# Editing a minibinder against a bacterial cold-shock protein

The target was a bacterial cold-shock protein: MAERETGTVKWFSNEKGYGFIVAEERDEDLFVHYSEIDADGFKSLEENDRVEFSVGHTDKGPNAQEVRVIG

The starting binder was: SGELDAEGREIMAEADRILDAMVEGENMNELLVDLMGLMASAFAAKGFSRQLSREARKIDDMFDAASSREERAETKRFVRRTLRNFLAQ

Modelled complex:
């Protein structure tokens, strides 16, 4: 089972479909692509959204996966 | 050292392919996403993930402001220098 972490959206471009999250426990910035946003309807994030996610590693490096807004 | 290892050279080669296409001005949003994923990999490999969102925001803004091939080429040179500096650490 993938472990879930929490963090905060630093910034996200709805036009370009990508952005960055700071992981609360790591003090690290993580790349997030809109395809990883787990939401009904629009796949977008807003600055300062609190999120939960898993950290993954792809052939393009580490990223936030299965991202859900929680507050 | 100021020399890149094999991983750093591969990252720079891929960055150059993406950046060359961005200078030509096609598929900019898709290419920018590819570039940012590559940057995330490079920064994680060298322990600079804490700085990633700031540098990425700056680069994103620079490409948005670039209105000509020449300005995109200037942005390419900045991005290339930035990546090489982090990778050569």
């Amino acid at each position: 089972m993938a472990e879930r972490e929490t963090g905060t959206v630093k910034w996200f471009s709805n036009e370009k479909g990508y952005g960055f999250i700071v992981a609360e426990e790591r003090d690290e910035d993580l790349f997030v692509h809109y395809s990883e946003i787990d939401a009904d309807g629009f796949k977008s994030l807003e600055e300062n959204d609190r999120v939960e996610f898993s950290v993954g590693h792809t052939d393009k490096g580490p990223n936030a996966q299965e991202v859900r807004v929680i507050g | 050292s100021g020399e890149l290892d094999a991983e750093g050279r591969e990252i720079m080669a891929e960055a150059d392919r993406i950046l060359d296409a961005m200078v030509e001005g096609e598929n900019m949003n898709e290419l920018l996403v590819d570039l940012m994923g590559l940057m995330a990999s490079a920064f994680a490999a060298k322990g600079f993930s804490r700085q990633l969102s700031r540098e990425a925001r700056k680069i994103d803004d620079m490409f948005d402001a670039a209105s000509s091939r020449e300005e995109r080429a200037e942005t390419k040179r900045f991005v290339r220098r930035t990546l090489r500096n982090f990778l050569a650490q």

All structures and binding effects described here were predicted by computer, and none was measured.

1. V33→Y/R50→N was predicted to bind worse than the starting design, which served as the reference. The tyrosine kept valine's contact with target Y18 and also reached F31, H33 and K60. Asparagine still touched target D27 but could not replace arginine's salt bridge, a loss that may have outweighed the extra packing.

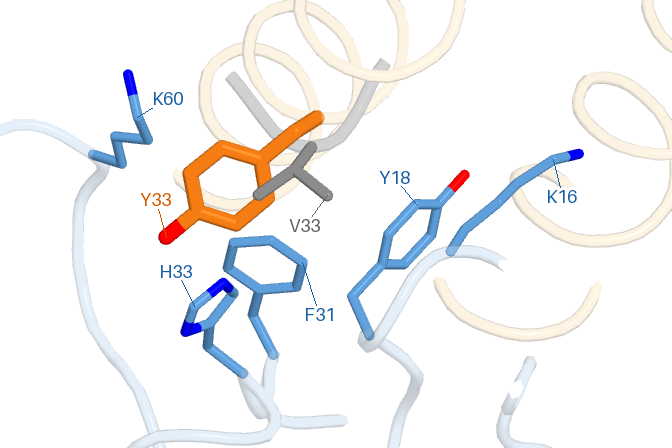
V33→Y, with the old side chain in gray, the new one in orange, and target K16, Y18, F31, H33 and K60 in blue. Throughout, dashed lines are the polar contacts of just the one model drawn; the text goes by what most predictions agree on, which may be fewer bonds.

2. The computed outcome for L32→A/A40→G/D60→K was a large loss against the reference. The variant could not be placed reliably on the target. Previously, binder L32 had rested against target K16 and Y18, A40 had grazed the surface, and D60 had formed a salt bridge with target K16. A lysine facing that lysine would plausibly repel it.

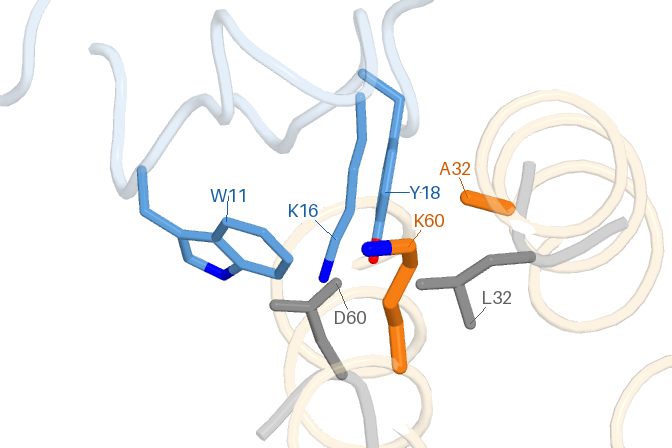
D60→K and L32→A laid onto the reference's pose, near target W11, K16 and Y18.

3. R50→F/D60→E produced much weaker predicted binding. Phenylalanine gave up the salt bridge to target D27 and only brushed it. Glutamate preserved aspartate's bonds to target K16 and Y18 but lost touch with W11. A new hydrogen bond from binder S53 to target K10 apparently did not compensate.

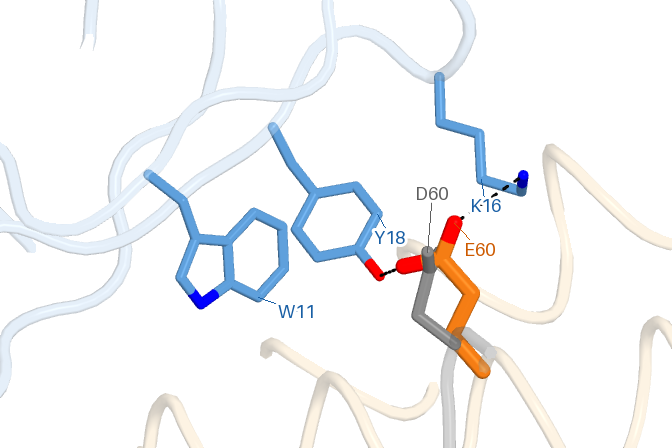
D60→E beside target W11, K16 and Y18.

4. Relative to the reference, R50→E/D64→G sharply reduced modelled binding. Binder position 50 lost its salt bridge to target D27, and position 64 lost its bridge to target K16. The glutamate also brought negative charge near target D27 and D29, probably an unfavorable pairing.

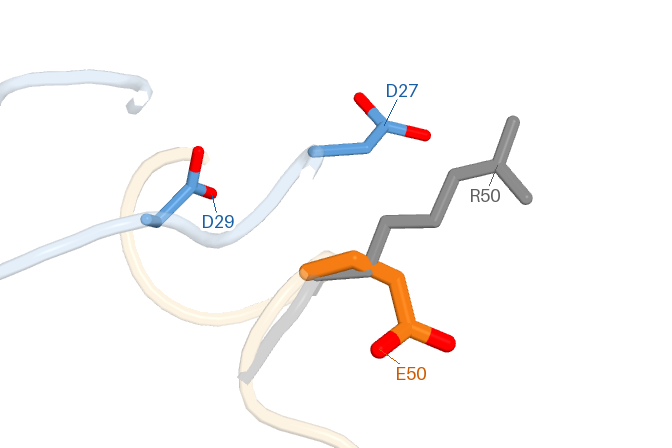
R50→E beside target D27 and D29.

5. R50→K/F78→Y was a worse predicted binder than the reference. Lysine kept the salt bridge to target D27 and added another to D29, while binder L52 lost its backbone hydrogen bond to that same aspartate. Position 78 had no steady target contact before or after. Charge alone may not replace arginine, though the contacts left the cause unclear.

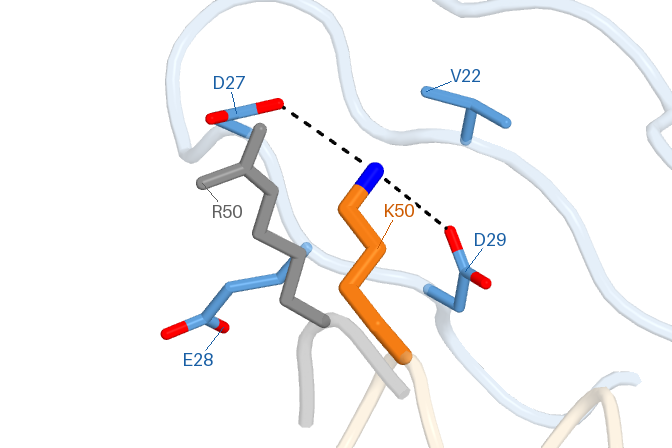
R50→K with target V22, D27, E28 and D29.

6. For G37→D/D60→S, the predicted result was a large loss, with no dependable bound structure. Serine removed the charge that had paired with target K16. Aspartate put a charged group where glycine had skimmed target F31 and K60, perhaps too close to the nonpolar ring. Either edit could have been responsible.

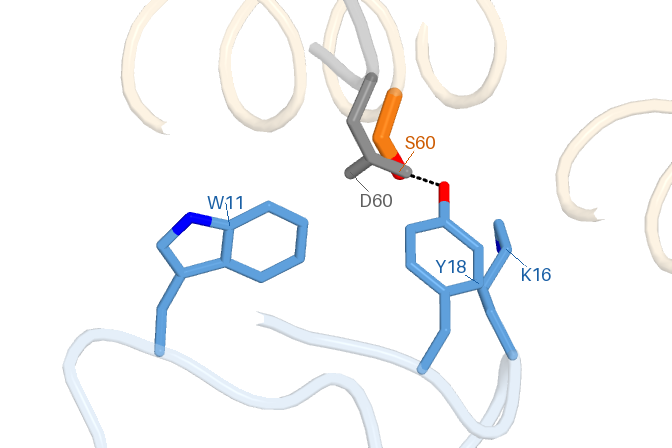
D60→S with target W11, K16 and Y18.

7. L32→M/G37→A/R57→K gave tighter computed binding and became the reference. Methionine retained leucine's contacts with target K16 and Y18, and lysine lay against target W11 as arginine had. Alanine turned glycine's glancing approach to target F31 and K60 into packing. Its added methyl group was a plausible contributor, but was not tested alone.

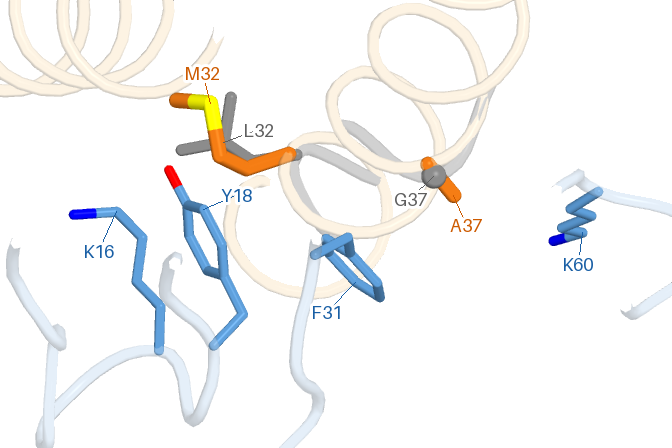
L32→M and G37→A with target K16, Y18, F31 and K60.

8. R50→Y/L52→Y reduced predicted binding relative to the new reference. Binder Y52 kept leucine's contact with target F20 and added a hydrogen bond to the backbone of D29, but binder Y50 lost the salt bridge to target D27. Packing elsewhere against target E28, K10 and W11 also fell away, suggesting that helix 3 sat less snugly.

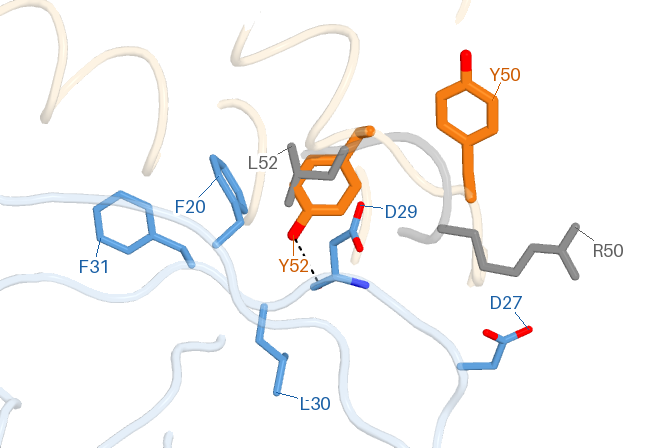
L52→Y and R50→Y with target F20, D27, D29, L30 and F31.

9. N29→R/D60→W was modelled as a far worse binder than the reference, and its placement was uncertain. Both original residues had touched target K16. Removing that lysine's acidic partner while adding a bulky ring and a positive charge nearby probably spoiled both fit and attraction.

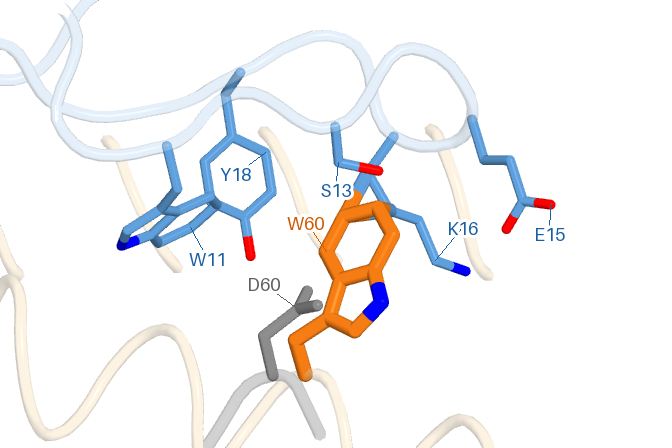
D60→W with target W11, S13, E15, K16 and Y18.

10. The predicted outcome for M36→A was a gain, and the edit was carried forward. Alanine kept methionine's contacts with target Y18 and F31 and added F20. Binder V33 now reached target K16 and F31, and binder N29 hydrogen-bonded to target E15, although binder D60 left target W11. The smaller side chain seemingly let helix 2 settle closer to the aromatic surface.

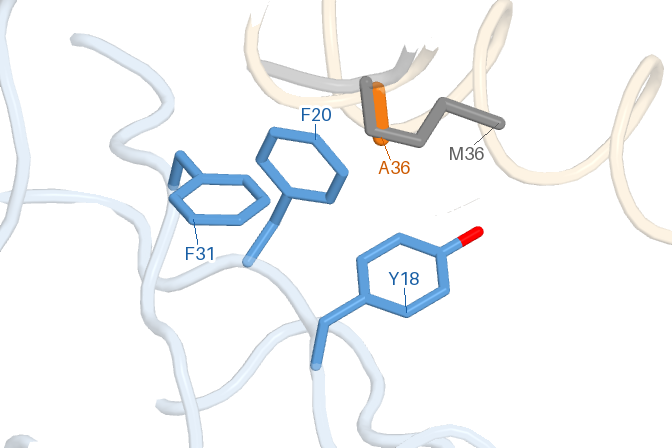
M36→A against target Y18, F20 and F31.

11. D60→G produced weaker computed binding. Aspartate's salt bridge to target K16 and hydrogen bond to Y18 disappeared. So did the recently gained contacts of binder N29, V33 and A36 with target E15, F31 and F20, respectively. This lone edit suggested that the aspartate helped hold the neighboring helix in place too.

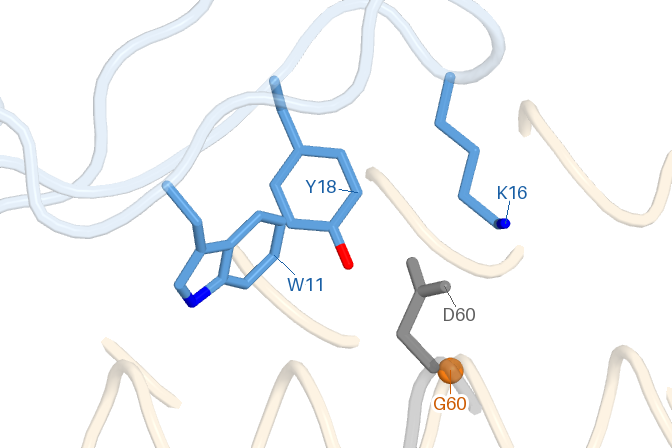
D60→G beside target W11, K16 and Y18.

12. S41→R/L52→V improved predicted binding, making it the next reference. Arginine lay against target loop residues K60 and G61, which serine had only grazed, although binder D34 and A37 lost their hold on K60. Valine still packed against target F20 and D29, without leucine's backbone hydrogen bond. Arginine's reach, valine's compactness or both may have helped.

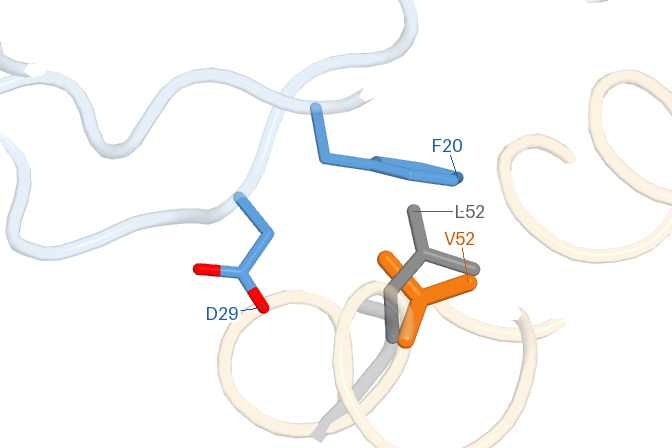
L52→V against target F20 and D29.

13. A36→I was a far worse predicted binder than the reference. Isoleucine touched target Y18, F20 and F31 just as alanine had, but binder N29 lost its hydrogen bond to target E15, and binder V33 parted from target K16. The branched side chain likely propped helix 2 away from the surface.

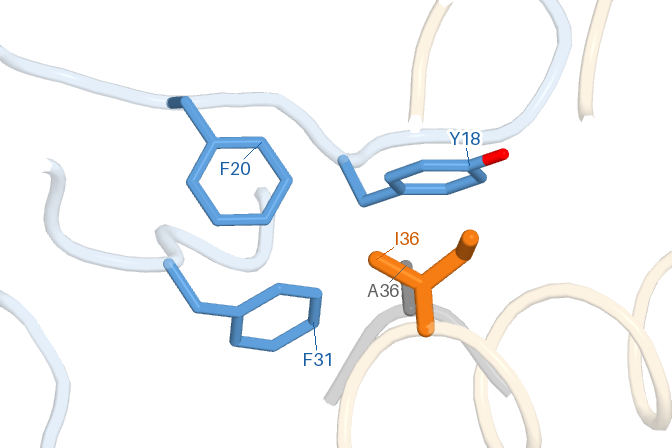
A36→I against target Y18, F20 and F31.

14. Compared with the reference, R50→T/V52→H came out as a large computed loss. Threonine touched target D27 without a salt bridge. Histidine kept valine's packing and hydrogen-bonded to the backbone of target D29, while contacts elsewhere with target E15 and K10 vanished. The missing charge pair may again have mattered.

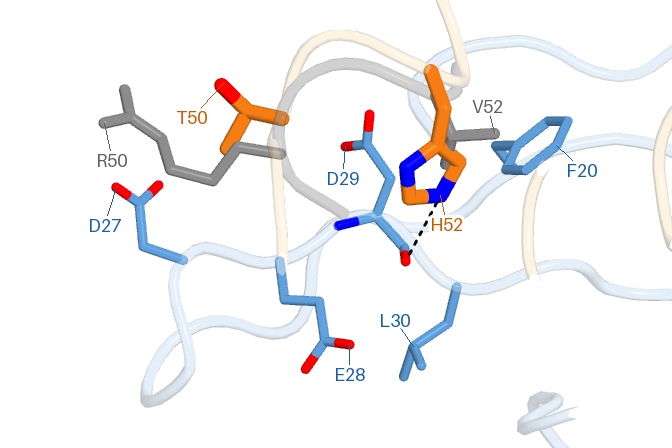
V52→H and R50→T with target F20, D27, E28, D29 and L30.

15. A56→I led to weaker predicted binding. Isoleucine reached target W11 as well as F20, and binder A40 and R41 gained contacts with target F20 and D59, respectively. However, binder A36 lost target F20 and F31, and binder S53 lost target K10. The added bulk appeared to displace more useful packing.

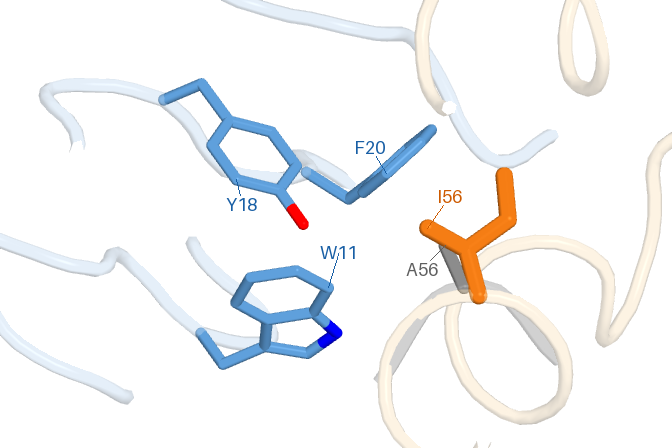
A56→I with target W11, Y18 and F20.

16. V33→H/D64→Y greatly reduced modelled binding. The binder's histidine kept target Y18 and F31 but traded K16 for the target's own H33. Tyrosine lost aspartate's salt bridge to target K16, and binder N29 lost its bond to target E15. A restored bridge from binder D34 to target K60 apparently could not offset these losses.

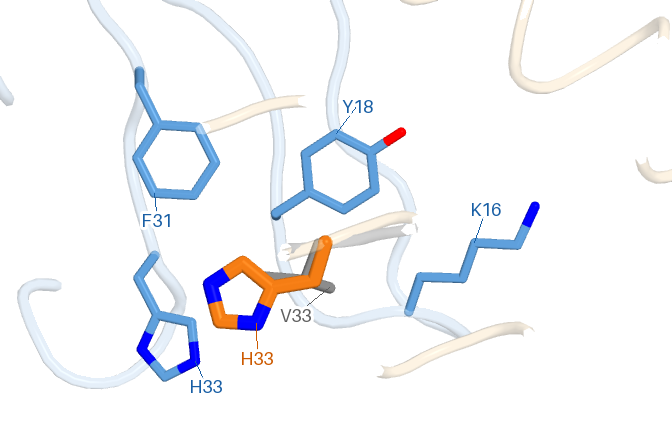
Binder V33→H with target K16, Y18, F31 and H33.

The best design was variant 12, which carried L32→M/M36→A/G37→A/S41→R/L52→V/R57→K and was predicted to bind far better than the start: SGELDAEGREIMAEADRILDAMVEGENMNELMVDLAALMARAFAAKGFSRQVSREAKKIDDMFDAASSREERAETKRFVRRTLRNFLAQ

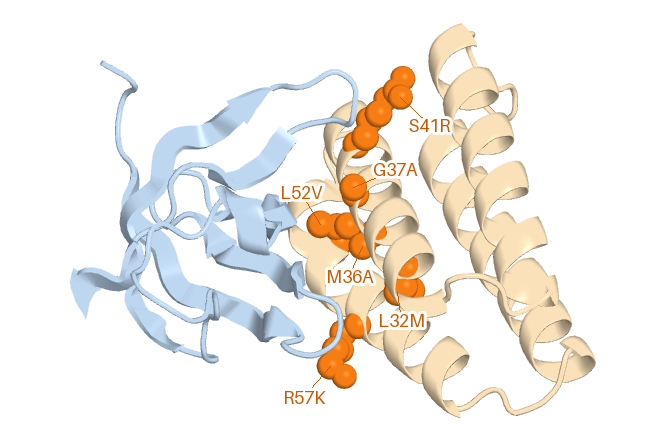
The final complex, with the target in pale blue, the binder in pale orange, and side chains that differ from the start as orange spheres.

Overall, the predictions favored compact nonpolar side chains over the target's aromatic strand residues Y18, F20 and F31. Alanine did better than methionine or isoleucine at binder position 36, and better than isoleucine at 56. Binder M32, V33, A37 and V52 filled out this patch, with K57 against target W11 and R41 against the target's K60 loop, though their individual contributions were not isolated.

Around that patch, the predictions favored complementary charges: binder D60 and D64 facing target K16, and binder R50 facing target D27. Every variant that replaced one of these fared worse, but only D60 was edited alone. Binder S49 and S53, never edited, supplied hydrogen bonds to target D29. The changes to avoid, by these predictions, were adding bulk at positions 36 and 56 and giving up the salt bridges to target K16 and D27, even in exchange for new contacts.